Shaping a minibinder against a DUF2778 protein

An arginine, long and positively charged, sits in a loop at the binding site of this DUF2778 domain-containing protein from Burkholderiales. Neighboring loops and short stretches of strand complete the surface, which a 90-residue minibinder meets with its third and fourth helices. All structures and binding outcomes here are computed by a prediction model, not measured.

Target: MPWEYSQRSGQLRFNGENVATAYSGTGAGRNNPDMEAHSNVGPIPRGQYRIGFARDTATYGPHVMSLAPVGNTGRGRTAFLVHGDNTRHDAPQGCIILPRNARNSMSSSHDTTLNVVE

Starting binder: MSKLQKLLKKFDKQVAKLDFKAMKKTQKKLLKVASKDKADAEELAKHMIKGLQKIAEDSQKLDEEDRKAYNKLYDFQLNFSFALDEARNQ

Co-folded model of the target and the binder:
């Protein structure tokens, strides 16, 4: 079963079970499906993404996974990540902010499909 | 061969050599070309997605020291992809 992320609740689920509470977006766009088309504010757009291998990064911290849009997913954007939180507690670029234990679970699973829903 | 395609060939050679100085210079030129043409921007975006996937995949085959260099390359490509997305949505 694929991974599922709800824009509104911030809930990350796997095999129908809640794994963690995350967030995406900033300000009025944080976890707000109505603003998914507002780049730099809204959450990760609805659709299907392919979860990449985890890598440590200088800019985005440790254990970062790319989310590659499948088909017309992404509202014309292509750069989406799962990464850890920051001191501002925001995700203006529409990445999913997820704690390390959940990132470990996601990167170690055999399922590389993420469905983003309302 | 288009200006975009010539620059991408140059960029890909620079990536293979991990020449970050040259990559930064070519990135600026690529972003300028993509800002003037939606089709070029779309082609560049698709190229970057494939590049990120390849970097992550290739780094799995490397020892730890070489993998650290590829993590720096991955970080560069992520920042490039975000810069392109911003340029496309302006």

Each step makes changes to the binder and is compared with the working design, the best so far.

Q: What do Q60R in helix 3 and Y74L and E86L in helix 4 do?

A: Predicted affinity is much lower, and the model cannot place the binder reliably. Binder Gln60 lay against target Phe53, Tyr74 against target Arg55 and Thr57, and Glu86 grazed target Asn40. An added arginine may be repelled by target Arg55, though no single change can be blamed.

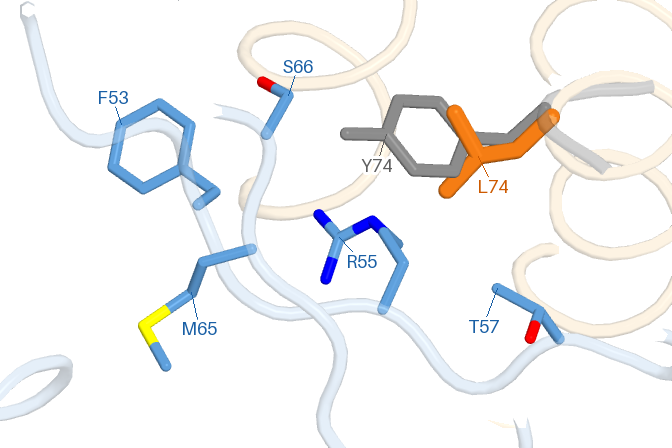
Y74L overlaid on the earlier pose near target Phe53, Arg55 and Thr57, with the old side chain gray, the new one orange and target residues blue. These views use one predicted model apiece and draw its polar contacts as dashes; only those that persist from model to model count as bonds in the text.

Q: How does the starting binder respond to A45V, D85E and A87R?

A: The calculation strongly disfavors them and finds no dependable binding mode. Binder Ala45 just reached target Thr78, and Ala87 had no lasting contact. Asp85 hydrogen-bonded to the backbone of target Thr78 and Ala79, an arrangement that a longer side chain could strain.

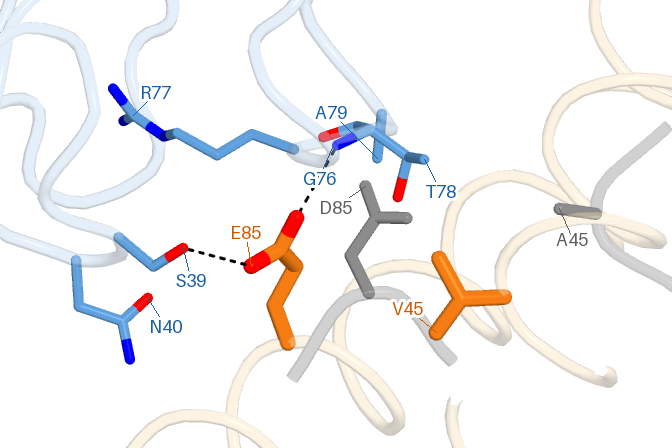
D85E and A45V with target Arg77, Thr78 and Ala79.

Q: What about I49Q, N79E and F82A?

A: This variant is predicted to bind far more weakly, with its position uncertain. Binder Ile49 rested on target Thr78, Asn79 hydrogen-bonded to target Thr59 and Tyr60, and Phe82 nestled among target Tyr60, Ala79, Leu81, Gln93 and Cys95. Alanine would leave that largely nonpolar pocket unfilled, a plausible part of the loss.

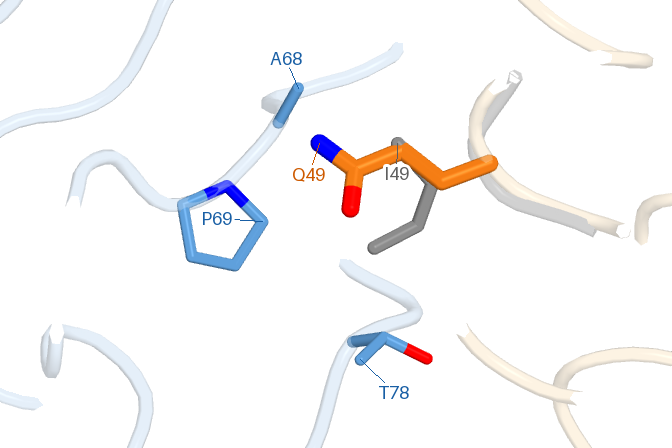
I49Q overlaid on the earlier pose near target Ala68, Pro69 and Thr78.

Q: Within helix 4, what follows from Y74E, D75E and D85T?

A: They are predicted to destabilize the complex severely, leaving no trustworthy structure. The ring of binder Tyr74 is gone, and both aspartates that bonded to target backbone are altered: Asp75 at target Ala58 and Thr59, and Asp85 at target Thr78 and Ala79. Such bonds depend on exact reach as well as charge.

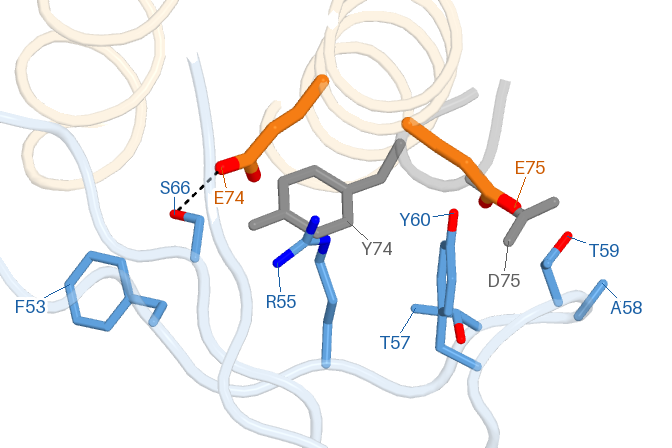
Y74E and D75E with target Arg55, Thr57, Ala58 and Thr59.

Q: What happens with Q53F, Q60E and Y74F?

A: Predicted affinity is much higher, and this becomes the working design. Binder Gln53 only brushed target Ala68, whereas phenylalanine spreads across target Arg50, Ile51, Gly52, Ser66 and Ala68. Binder Glu60 stays against target Phe53 and adds a salt bridge to target Arg55. Binder Phe74 keeps the ring contacts with target Arg55 and Thr57 without a hydroxyl. Broader burial and charge pairing probably outweigh the hydrogen bonds lost by binder Ser59 and Asp75, but their shares cannot be separated.

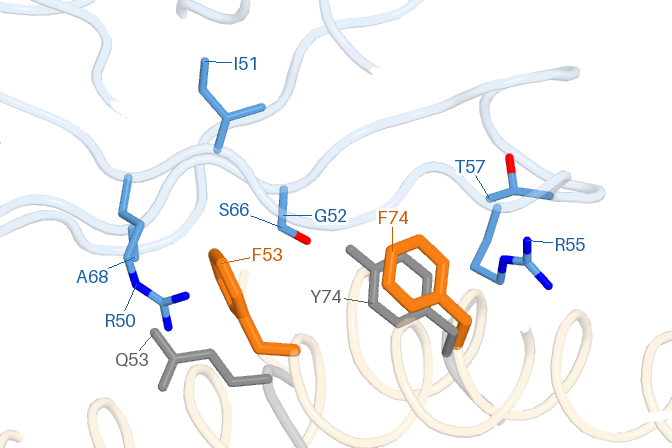
Y74F and Q53F with target Arg50, Gly52, Arg55, Thr57, Ser66 and Ala68.

Q: From there, what is the effect of S59A, S81M and A87V?

A: The binder is predicted to bind more tightly, and all three are kept. Binder Ser81 hardly reached target Ala79; the longer, nonpolar methionine lies over both target Thr78 and Ala79, a likely source of the gain. Binder Ala59 still touches target Arg55, and Val87 has no steady partner. Elsewhere, binder Leu52 meets target Ser66, Asn71 bonds to target Arg55, and Arg88 takes over from Asp85 in bonding to the target Thr78 side chain.

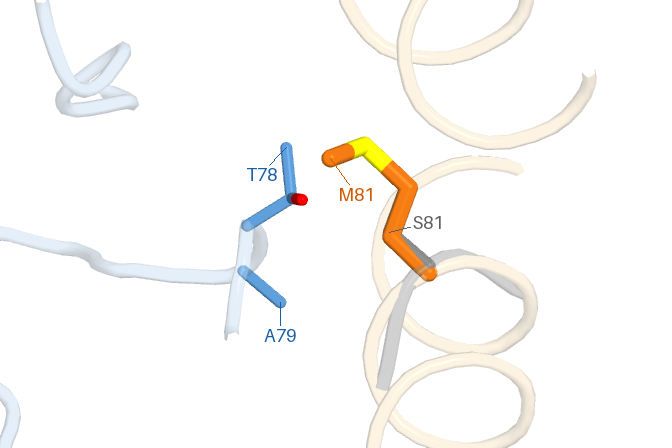
S81M with target Thr78 and Ala79.

Q: How do E57F and D85E compare?

A: The calculation disfavors the pair. Binder position 57 touches target Phe53 either way. Binder Glu85 keeps the backbone bonds and gains a salt bridge to target Arg77, while binder Arg88 loses its bond to target Thr78. A new salt bridge does not guarantee a better prediction.

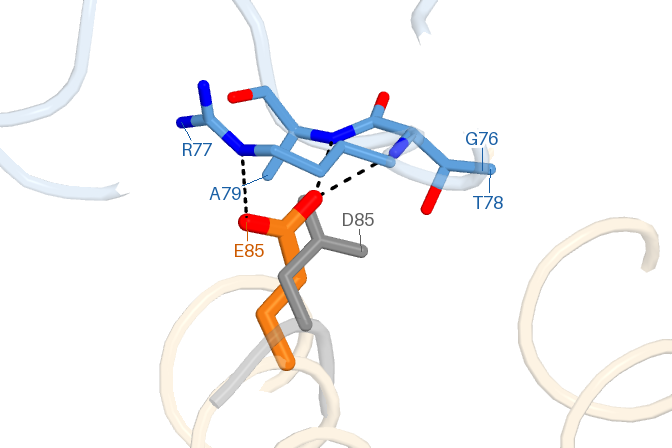
D85E with target Arg77, Thr78 and Ala79.

Q: What comes of A45N, D75L and F82Y?

A: Predicted affinity falls sharply, and no reliable complex emerges. Binder Ala45 sat against target Thr78, and Phe82 filled the pocket by target Tyr60; both become larger and more polar. Leucine at binder position 75 cannot form the aspartate's hydrogen bonds to target Thr59, which may be especially costly.

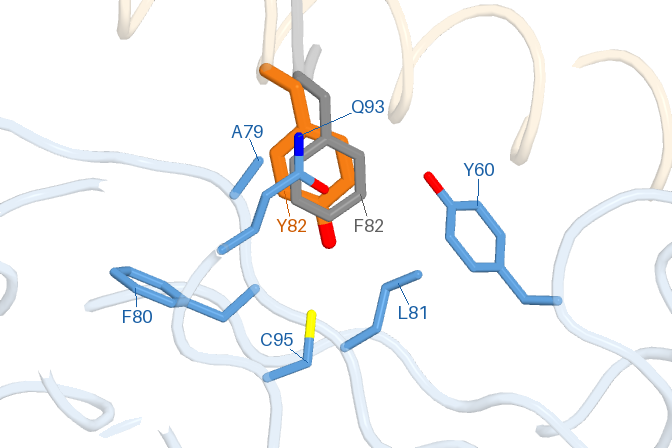
F82Y with target Tyr60, Ala79, Leu81, Gln93 and Cys95.

Q: And if F82Y is paired with E60N?

A: Binding is predicted to be weaker than in the working design. Binder Asn60 trades the salt bridge to target Arg55 for a hydrogen bond and leaves target Phe53. Binder Tyr82 stays in the pocket but loses target Cys95. Either could matter. Since tyrosine can be accommodated here, it probably does not explain the previous step alone.

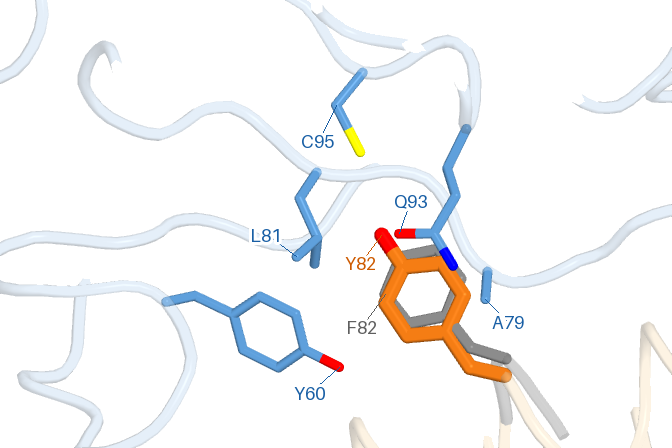
F82Y with target Tyr60, Leu81, Gln93 and Cys95.

Q: Where do L52H, F53D and N71Q lead?

A: The set is heavily disfavored by the calculation, with no settled docking position. Binder Leu52 touched target Ser66, Phe53 covered the strand surface beside it, and Asn71 bonded to target Arg55. Aspartate at binder position 53 would put a small charged group where a flat ring lay, perhaps at a high cost in lost water.

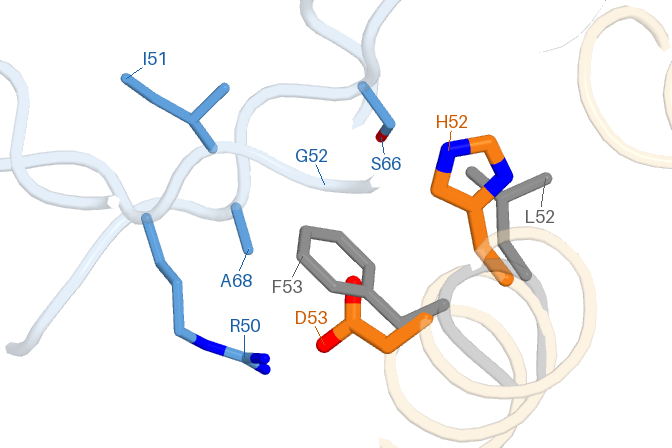
F53D and L52H overlaid on the earlier pose near target Arg50, Gly52, Ser66 and Ala68.

Q: What do F74Y and M81K do in helix 4?

A: Predicted affinity is far lower. Yet binder Tyr74 adds hydrogen bonds to target Ser66, and Lys81 adds others to target Thr78. Binder Leu52 loses target Ser66, and Arg88 loses its bond to target Thr78. The new polar groups may not repay the cost of shedding water, and lysine brings positive charge near target Arg77.

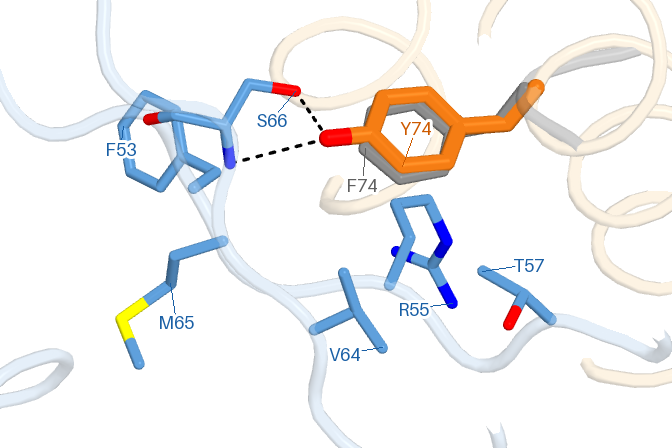
F74Y with target Arg55, Thr57 and Ser66.

Q: How does the design fare with E57V and M81R?

A: These are predicted to destabilize the complex greatly, and its geometry becomes uncertain. Binder Glu57 lay against target Phe53, and Met81 covered target Thr78 and Ala79. As with lysine, a cation may suit that patch poorly, although valine, a weak helix former, could also contribute.

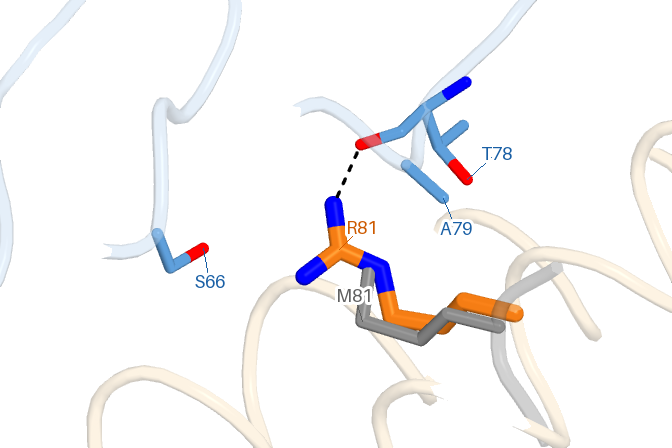
M81R with target Ser66, Thr78 and Ala79.

Q: What is the result of A56R, D75G and D85G?

A: The variant is predicted to bind much more weakly and cannot be positioned with confidence. Arginine is bulky for the spot where binder Ala56 met target Phe53. The glycines remove the carboxylates that held target Thr59, Thr78 and Ala79, and may also loosen helix 4.

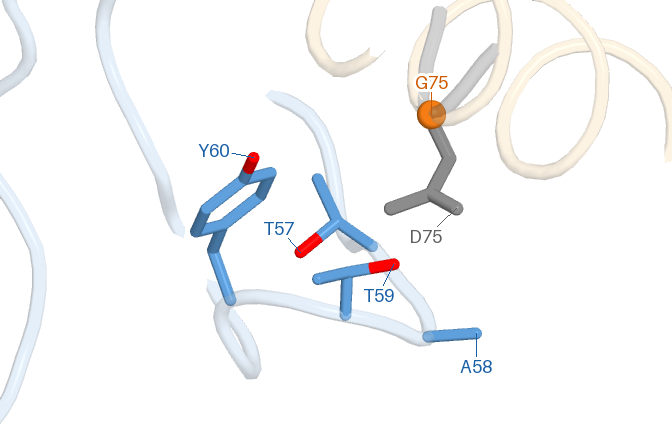
D75G overlaid on the earlier pose near target Thr57, Ala58, Thr59 and Tyr60.

Q: What about F53H together with F76S?

A: The calculation favors this pair, which is carried forward. Binder His53 gives up target Arg50 and Ile51, but keeps a ring against target Gly52, Ser66 and Ala68 and hydrogen-bonds to that serine. Binder Glu86 also gains a bond to target Asn40. A polar ring seems well matched to the strand surface, although binder position 76, with no steady target contact before or after, could act indirectly.

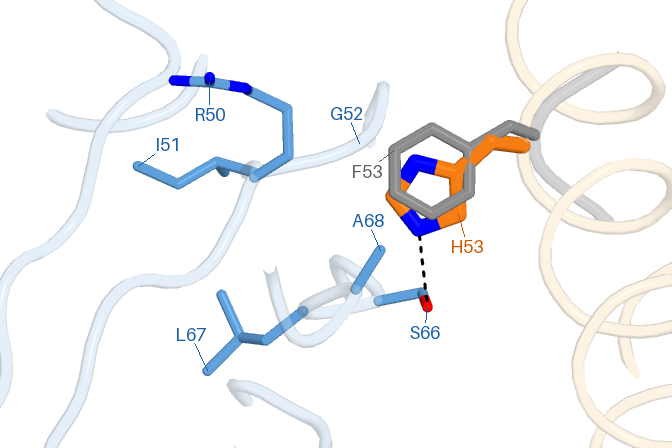
F53H with target Gly52, Ser66 and Ala68.

Q: In helix 3, what follows from L52M and A56T?

A: Predicted affinity drops steeply, and the binder shifts. Binder Met52 leaves target Ser66 and merely skims target Ala68. Binder Thr56 loses the alanine's contacts with target Phe53 and Arg55, while Ile49 and His53 move toward target Pro69. A branched side chain at position 56 may be too big for the helix to sit close.

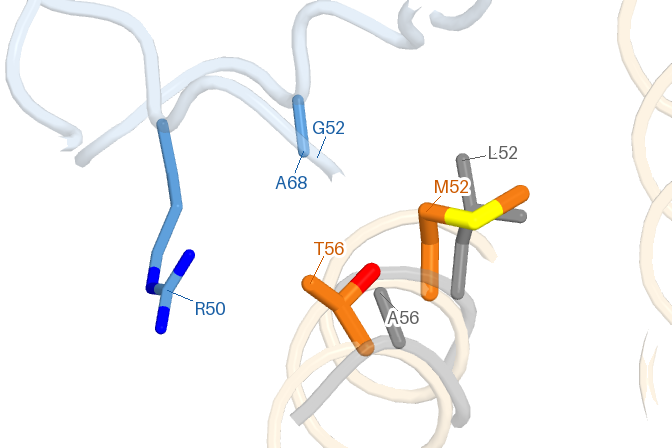
A56T and L52M near target Arg50, Gly52 and Ala68, with the old binder overlaid on the new pose.

Q: How do A45G, R67Y and N71H play out?

A: Together they are predicted to destabilize the complex markedly. Binder Tyr67 removes a positive charge near target Arg55 but scarcely reaches it. Binder His71 bonds to the backbone of target Asp56 instead of to Arg55, and Gly45 has little hold on target Thr78. Binder Asp75 also loses its bond to the target Thr59 backbone. These losses apparently outweigh any relief of repulsion.

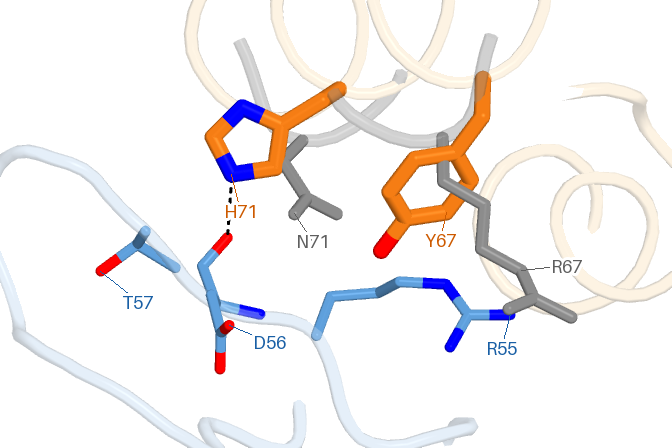
N71H and R67Y with target Arg55, Asp56 and Thr57.

Q: What happens with I49M, D85E and R88Q?

A: Much weaker binding is predicted. Binder Glu85 again forms a salt bridge to target Arg77, but Gln88 loses the arginine's hydrogen bonds to target Gly76 and Thr78. Binder Met49 keeps target Ala68 and lets go of Thr78. A looser grip on this target loop is a reasonable explanation.

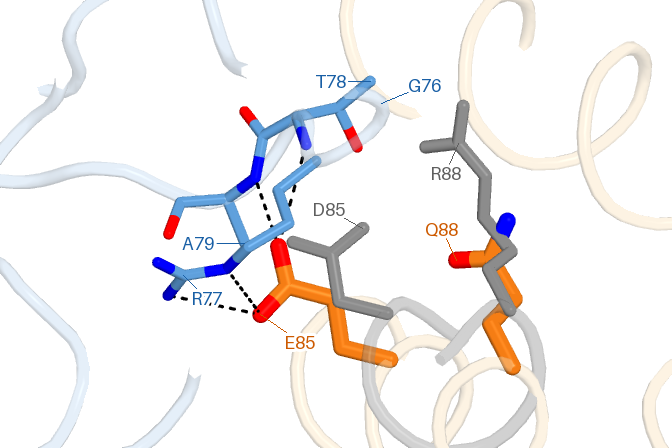
D85E and R88Q with target Gly76, Arg77, Thr78 and Ala79.

The best design overall comes from the F53H and F76S step. Relative to the start it carries Q53H, S59A, Q60E, Y74F, F76S, S81M and A87V. Its predicted affinity is much higher, and its interface is modelled with confidence.

Final binder: MSKLQKLLKKFDKQVAKLDFKAMKKTQKKLLKVASKDKADAEELAKHMIKGLHKIAEDAEKLDEEDRKAYNKLFDSQLNFMFALDEVRNQ

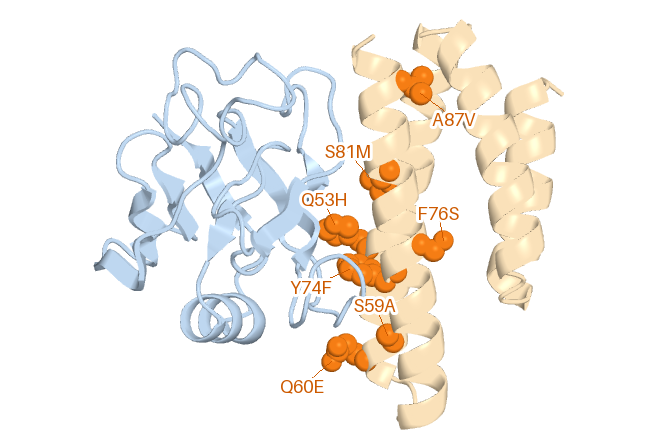
The whole final complex, with the target pale blue, the binder pale orange and side chains that differ from the start as orange spheres.

What does this target want? Because changes came in groups, each preference is an inference. Around target Arg55, the predictions favor binder Glu60 as a charge partner, Asn71 as a hydrogen-bond partner and Phe74 as a nonpolar neighbor, with small alanines at 56 and 59. On the strands they favor a ring at binder position 53, with histidine bonding to target Ser66, supported by Leu52 and Ile49.

Along helix 4, the predictions favor short aspartates at 75 and 85 to hold target backbone at Thr59 and at Thr78 and Ala79, aided by binder Asn79 and Arg88. Binder Leu78 and Phe82 supply nonpolar bulk by target Tyr60 and Leu81, and Met81 covers target Thr78 and Ala79.

The calculation disfavors designs with positive charge at binder positions 60 or 81, extra bulk at 56, a replacement for either aspartate, or alanine or tyrosine at 82. It also disfavors several designs that gain a hydrogen bond or salt bridge while giving up established contacts.